The binder covered a mostly helical patch on an HPr family phosphocarrier protein from Eubacteriales. There, methionine, phenylalanine and isoleucine side chains formed a nonpolar surface, bordered by a lysine, a glutamate, serines and exposed backbone groups.

Target sequence: MLEFKVLLNMIEDAKKFVSIASKYNMDIIARNPKSIYEVDASSIMGMFSLDLSDPIIITTNNDELGRKFKTEVKKYIVH

The starting design was a minibinder of 75 residues: SSSDEEEERIVAALRRIAERAYKEGESPESVEKAIEEQVDVILESNLSPRAERRLLRIISFLARLLERLLRRERA

Predicted complex (target, then binder):
């Protein structure tokens, strides 16, 4: 299981992130910190339902594909 | 027209989408399509970052409403 944070506070960034996530055959889950509400990162309306003004937590269920995905979305990653 | 006028036109369009969703006759698919059309309008607009963040908060509200409607259909 791989976990990292991204900031997607512009609509273009959110759309691009979802487009990239949709290419991967694995579960990619997004949530706001301190929240149990989780959404599928491949769902644009799911992603918009989050508070995107703050960094969000990304979790993947495949370490190999997860590392490739993390590299492709590196520009959005925050600490 | 000014950036403020464009922002307010988009706000008005988003409010109409919310009203259609509350009528309960509006399908989740129609609501989703309407939201996506306004996302495209926003991306084609040269709005300030402040205006875009305001619109994103309104979109986030609508997206949560849509998620509740979809959950009811899956139940």
């Amino acid at each position: 299981m791989l976990e990292f944070k991204v900031l997607l506070n512009m609509i273009e960034d959110a759309k691009k992130f979802v487009s990239i996530a949709s290419k991967y055959n694995m579960d990619i889950i997004a949530r706001n910190p301190k929240s149990i509400y989780e959404v599928d990162a491949s769902s644009i309306m799911g992603m918009f339902s989050l508070d995107l003004s703050d960094p969000i937590i990304i979790t993947t269920n495949n370490d190999e594909l997860g590392r490739k995905f993390k590299t492709e979305v590196k520009k959005y990653i925050v600490h | 027209s000014s950036s403020d006028e464009e922002e307010e036109r988009i706000v008005a369009a988003l409010r109409r989408i919310a009203e259609r969703a509350y009528k309960e006759g509006e399908s989740p698919e129609s609501v989703e399509k309407a939201i996506e059309e306004q996302v495209d309008v926003i991306l084609e607009s040269n709005l300030s970052p402040r205006a875009e963040r305001r619109l994103l908060r309104i979109i986030s509200f609508l997206a949560r409403l849509l998620e509740r409607l979809l959950r009811r259909e899956r139940a």

All structures and binding outcomes described here were computed, with no experimental measurements behind them.

Two binder helices made the contact. From helix 2, Glu32 and Ile35 lay against the target's Met45, Val39 met its Phe48, and Asp40 formed a salt bridge with its Lys15. Helix 3 ran from the target's Met10 and Ile11 across Phe48 and Ser49 to Met45. Each variant carried one swap in the template, meaning the best design up to that point.

The Leu43 to Lys variant was predicted to bind far worse than the starting template. On helix 2, the leucine had rested against the target's Ile11, Glu12 and Lys15. No reliable bound arrangement emerged with lysine, plausibly because it removed a branched nonpolar group and brought a positive charge close to Lys15.

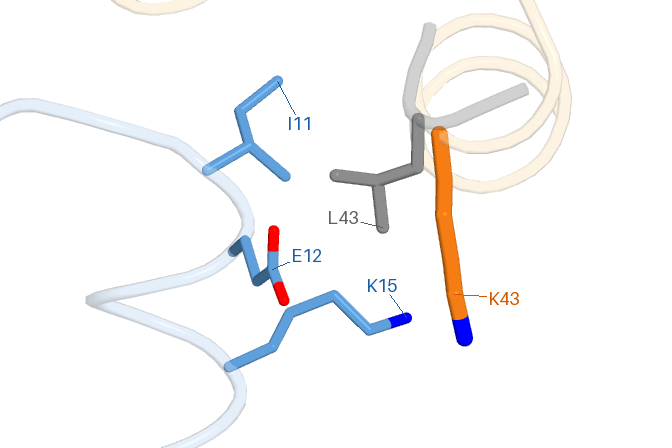
Binder Leu43 to Lys, with the old side chain gray, the new one orange, and target Ile11, Glu12 and Lys15 blue. The close-ups each come from a single predicted structure, whose polar contacts are dashed; only those that persist from model to model count as bonds in the text.

Modelling placed Ala63 to Leu, on helix 3, below the template. The leucine kept alanine's contacts with target Phe48 and Ser49 and added Met45, but binder Glu52 lost its hold on target Met10 and Ile11. Extra bulk at this close approach may have levered the far end of the helix away.

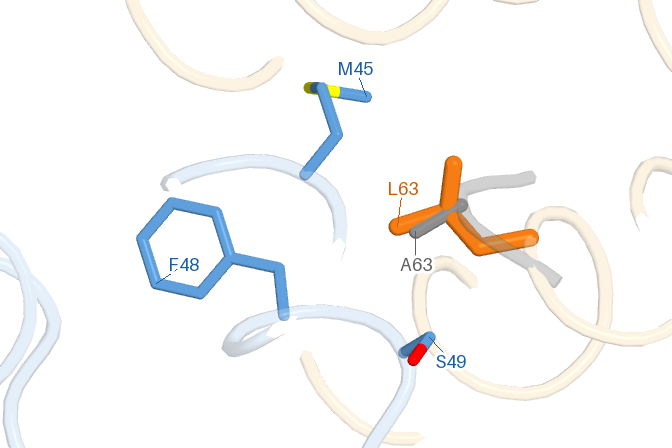
Binder Ala63 to Leu, beside target Met45, Phe48 and Ser49.

When Glu32 to Leu was compared with the template, the computed outcome was strongly negative. The glutamate had lain against target Met45, a seemingly suitable neighbour for leucine, yet the variant could not be placed on the target with confidence. This part of helix 2 apparently needed a polar side chain.

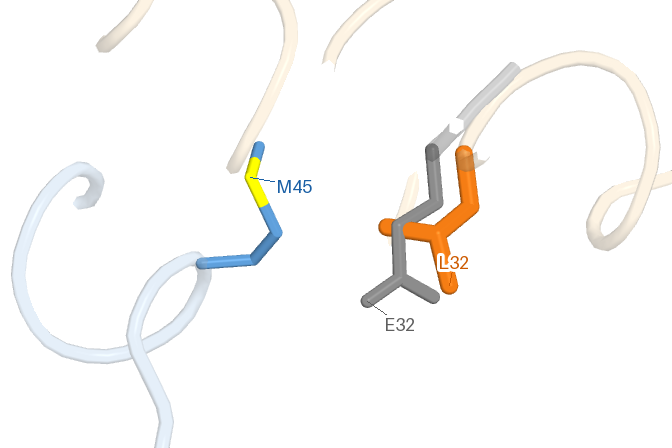
Binder Glu32 to Leu, next to target Met45.

For Val39 to Phe, the prediction was much weaker binding than the template's. The valine had touched target Phe48 from the middle of helix 2, and the variant yielded no dependable complex. An aromatic ring was probably too large for the space between the proteins.

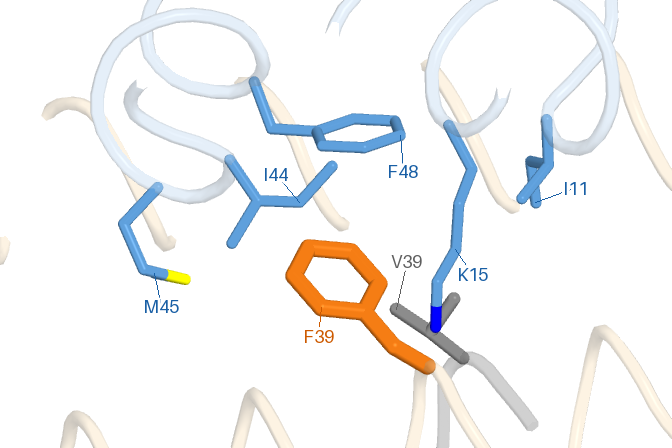
Binder Val39 to Phe, among target Ile11, Lys15, Ile44, Met45 and Phe48.

In predicted binding, the Glu67 to Met variant was improved, and it became the template. The glutamate on helix 3 had only grazed target Tyr37 and Ser49, whereas methionine settled onto Met45 and Gly46. A flexible nonpolar chain likely suited the shallow surface that a glycine leaves open. Elsewhere, binder Glu32 gained hydrogen bonds to target Ser43 and the Ile44 backbone, and binder Val39 reached target Lys15.

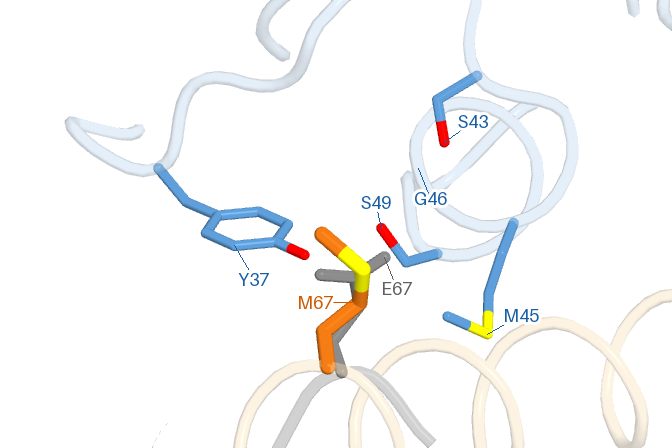
Binder Glu67 to Met, with target Tyr37, Met45, Gly46 and Ser49.

The calculation put Glu52 to Trp far below the new template. The glutamate, early in helix 3, had contacted target Ile11; tryptophan kept that contact and added Glu12. The contacts did not explain so large a setback.

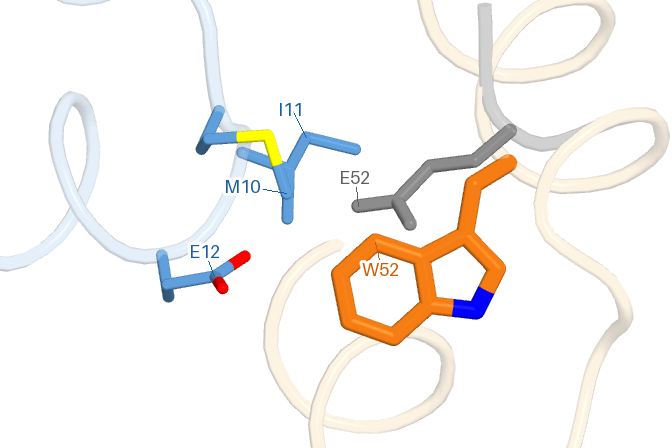
Binder Glu52 to Trp, near target Met10, Ile11 and Glu12.

Set against the template, Met67 to Phe left computed binding about the same, and methionine stayed. The ring still covered target Met45 and Gly46 and also reached Ser49. New contacts with target Met10 appeared, while binder Glu32 lost its hydrogen bonds, so gains and losses may have cancelled.

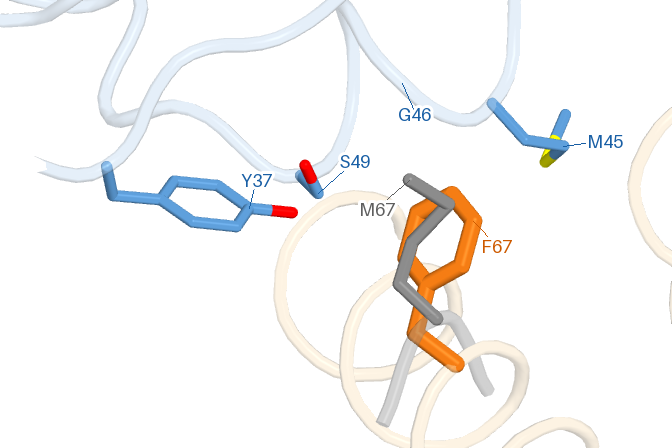
Binder Met67 to Phe, with target Tyr37, Met45, Gly46 and Ser49.

With Val39 to Trp, binding was expected to weaken sharply relative to the template. The valine had been lying against both Lys15 and Phe48 of the target, and no convincing binding mode was found with tryptophan. As with phenylalanine, crowding was the likely cause.

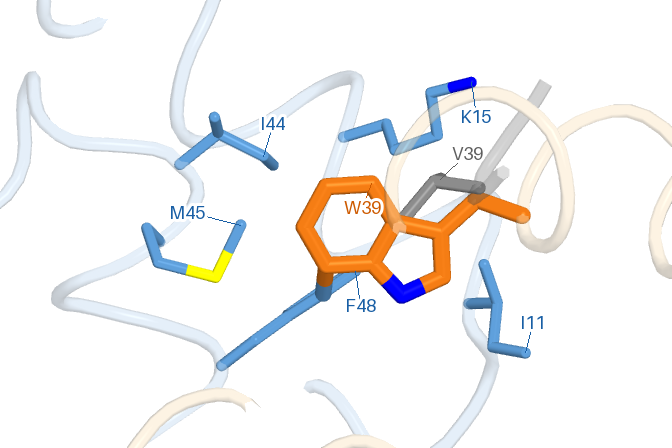
Binder Val39 to Trp, among target Ile11, Lys15, Ile44, Met45 and Phe48.

The Glu52 to Gly variant was impaired in modelled binding. Without a side chain, the position barely reached target Ile11, on which the glutamate had rested. Glycine also tends to destabilize helices, which may have added to the cost.

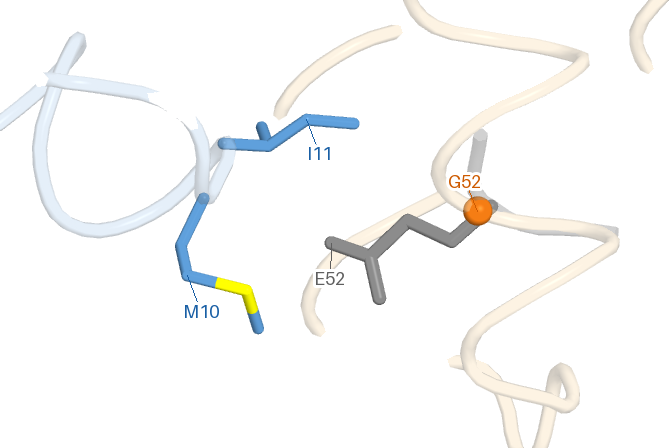
Binder Glu52 to Gly, near target Met10 and Ile11.

Prediction ranked Ala63 to Gly far below the template. The alanine methyl had nestled among target Met45, Phe48 and Ser49; glycine only brushed Met45 and Ser49, and binder Met67 slipped off target Gly46. Taken with the leucine variant, this suggested a small recess that needed filling but had little room to spare.

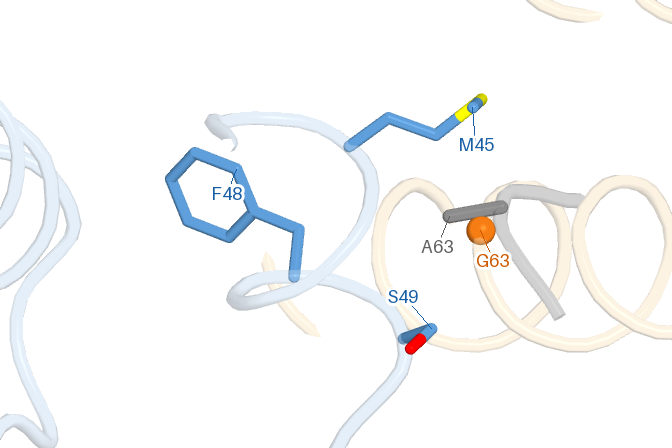
Binder Ala63 to Gly, beside target Met45, Phe48 and Ser49.

The computed comparison of Ser60 to Val with the template was negative for binding. From helix 3, the serine had hydrogen-bonded to the target backbone at Phe48 and Leu50, whereas valine, having no hydroxyl, merely skimmed Phe48. Binder Glu32 and Val39 lost contacts too, but the same losses had been tolerated with Phe67, which pointed to the hydroxyl as the more likely cause.

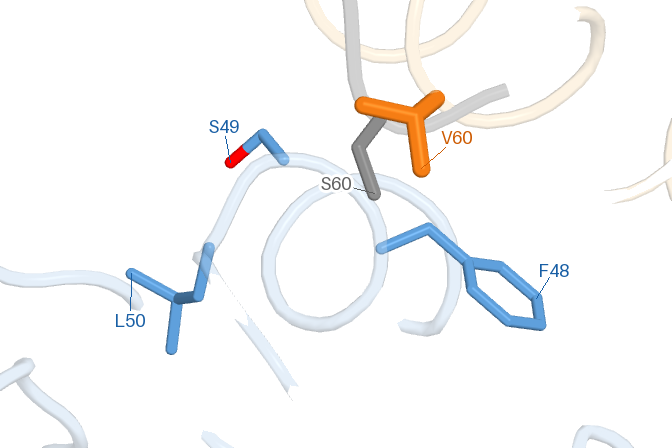
Binder Ser60 to Val, alongside target Phe48, Ser49 and Leu50.

For Glu32 to Asp, the prediction was stronger binding, and the swap joined Met67 in the template. Aspartate kept the hydrogen bonds to target Ser43 and the Ile44 backbone, and traded packing on Met45 for a hydrogen bond to its backbone. Backbone amides at the start of a helix are natural partners for a carboxylate, and the shorter side chain probably met them with better geometry, something leucine could not have done. Binder Ile35 also gained target Ile44, although some contacts with target Ile11 and Tyr37 lapsed.

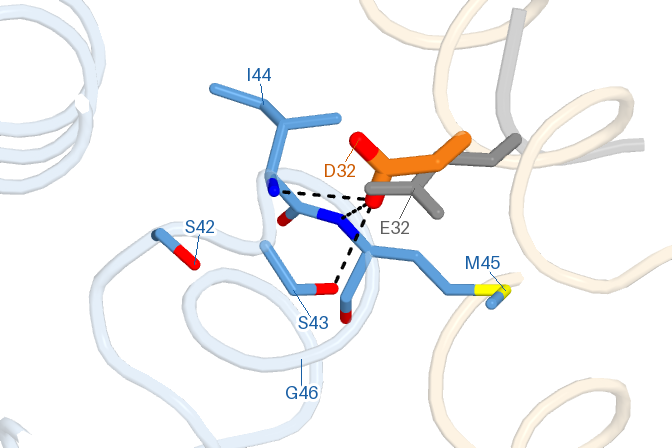
Binder Glu32 to Asp, facing target Ser43, Ile44 and Met45.

Predicted binding of the Met67 to Leu variant was poorer than that of the updated template. Leucine retained target Met45 but lost Gly46. Both methionine and phenylalanine had spanned the pair, so reach seemed to matter here as well as nonpolar character.

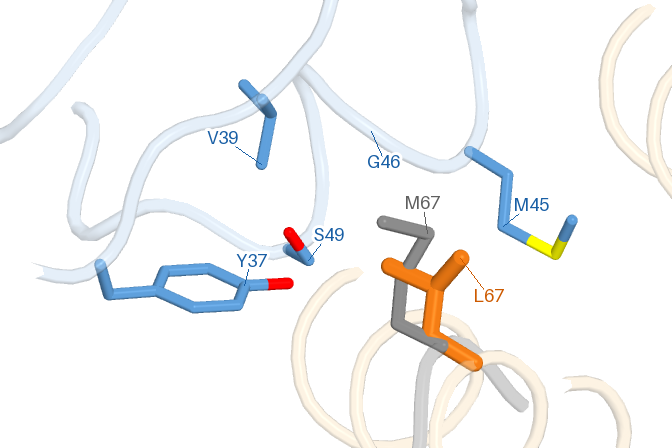
Binder Met67 to Leu, with target Tyr37, Met45, Gly46 and Ser49.

Modelling set Leu66 to Phe far beneath the template. Either side chain on helix 3 lay against target Met45, and binder Ile42 even regained target Ile11. The contacts gave no clear reason for the drop, though the rigid ring may have fitted poorly.

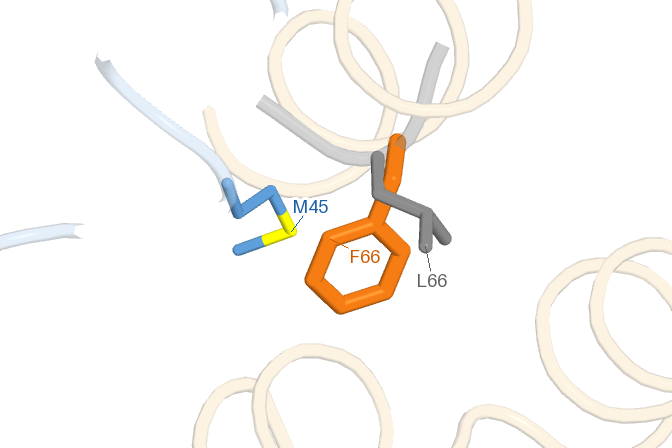
Binder Leu66 to Phe, next to target Met45.

Compared with the template, Leu43 to Tyr gave a strongly unfavorable computed outcome. Tyrosine touched the same target residues as leucine: Ile11, Glu12 and Lys15. Along helix 2, however, Asp32 lost its bond to the target's Ile44 backbone, Ile35 left that same residue, and Glu36 stopped packing on target Lys15. The larger ring may have displaced the helix.

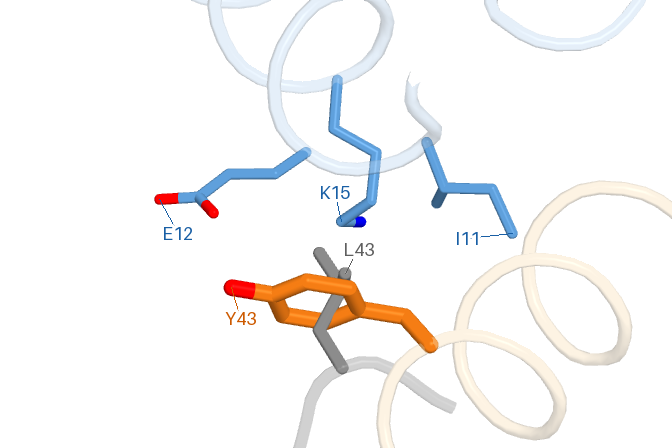
Binder Leu43 to Tyr, against target Ile11, Glu12 and Lys15.

With Leu56 to Gly, binding was expected to improve, and the swap was carried forward in the template. The leucine on helix 3 had packed against target Ile11 and Phe48, which glycine scarcely touched. Binder Val39 also lost Phe48, while binder Glu36 gained a salt bridge to target Lys15. Removing bulk may have let the helices settle into a better charge pairing, since the local contacts alone did not account for the gain.

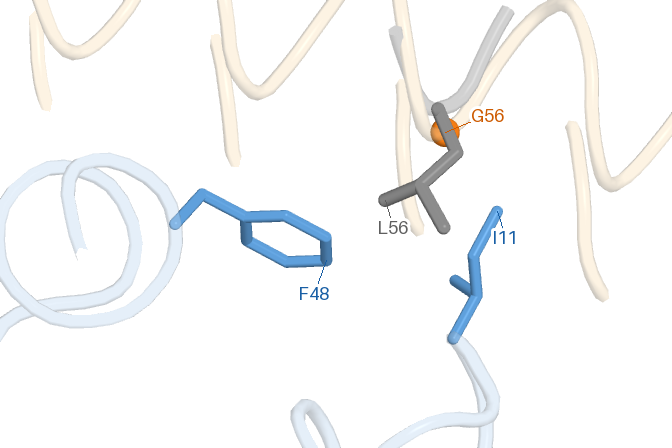
Binder Leu56 to Gly, near target Ile11 and Phe48.

The Ile42 to Val variant was essentially unchanged in predicted binding and was not kept. Both side chains only grazed target Ile11 from helix 2, consistent with a peripheral position. Binder Val39 recovered its contact with target Phe48, to no evident benefit.

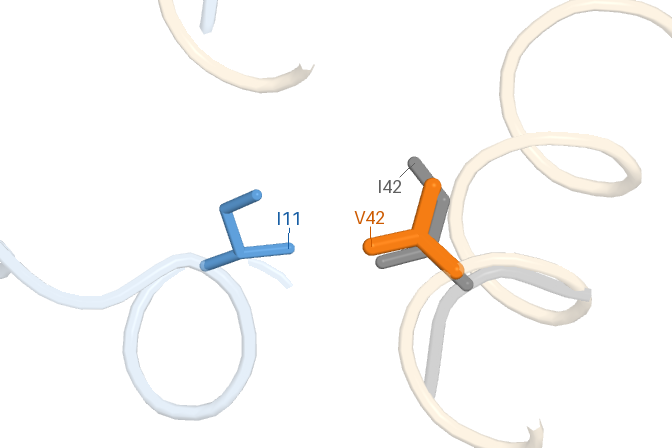
Binder Ile42 to Val, beside target Ile11.

The calculation placed Ile42 to Leu about level with the template, so isoleucine remained. Leucine made fuller contact with target Ile11, and binder Glu36 reached target Ile44, but the added packing appeared to count for little.

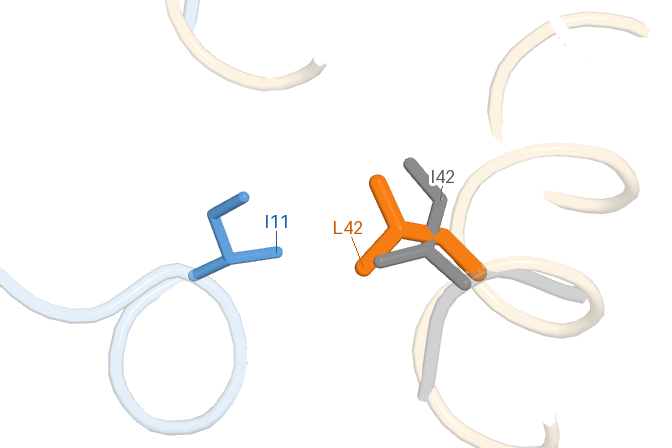
Binder Ile42 to Leu, beside target Ile11.

The best design thus combined Glu32 to Asp, Leu56 to Gly and Glu67 to Met. It had a confidently modelled interface and was predicted to bind far better than the starting design.

Final sequence: SSSDEEEERIVAALRRIAERAYKEGESPESVDKAIEEQVDVILESNLSPRAERRLGRIISFLARLLMRLLRRERA

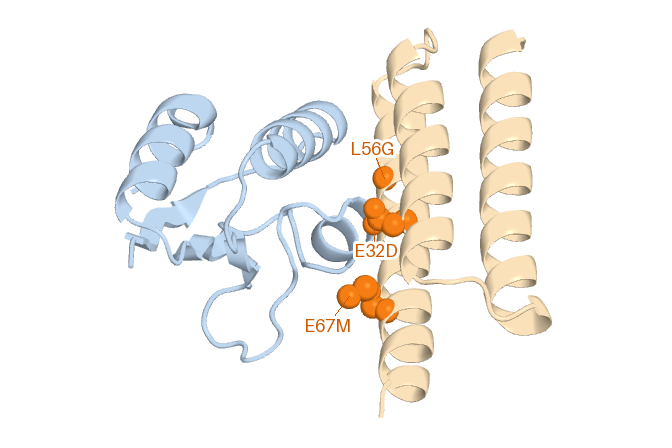
The whole final complex, with the target pale blue, the binder pale orange, and side chains that differ from the start as orange spheres.

Overall, the predictions favored a binder that surrounded the target's Met45 and Phe48 with closely fitted nonpolar side chains. On the binder, that meant a small alanine at 63, leucine at 66, and methionine or phenylalanine at 67 to reach target Gly46, supported by Val31, Ile35, Ile59 and Leu70, which were never varied. Near target Ile11 and Lys15, they favored aliphatic residues, valine at 39 and leucine at 43, with glycine preferred to leucine at 56.

Polar anchors completed the predicted fit: a short carboxylate at binder position 32 for target Ser43 and the adjoining backbone, a serine hydroxyl at 60 for the Phe48 backbone, and acidic residues at 36 and 40 paired with Lys15. Binder position 42 tolerated each aliphatic residue tried. The predictions disfavored aromatic bulk at 39, 43, 52 and 66, lysine at 43, leucine at 32, 63 or 67, valine at 60, and glycine at 52 or 63.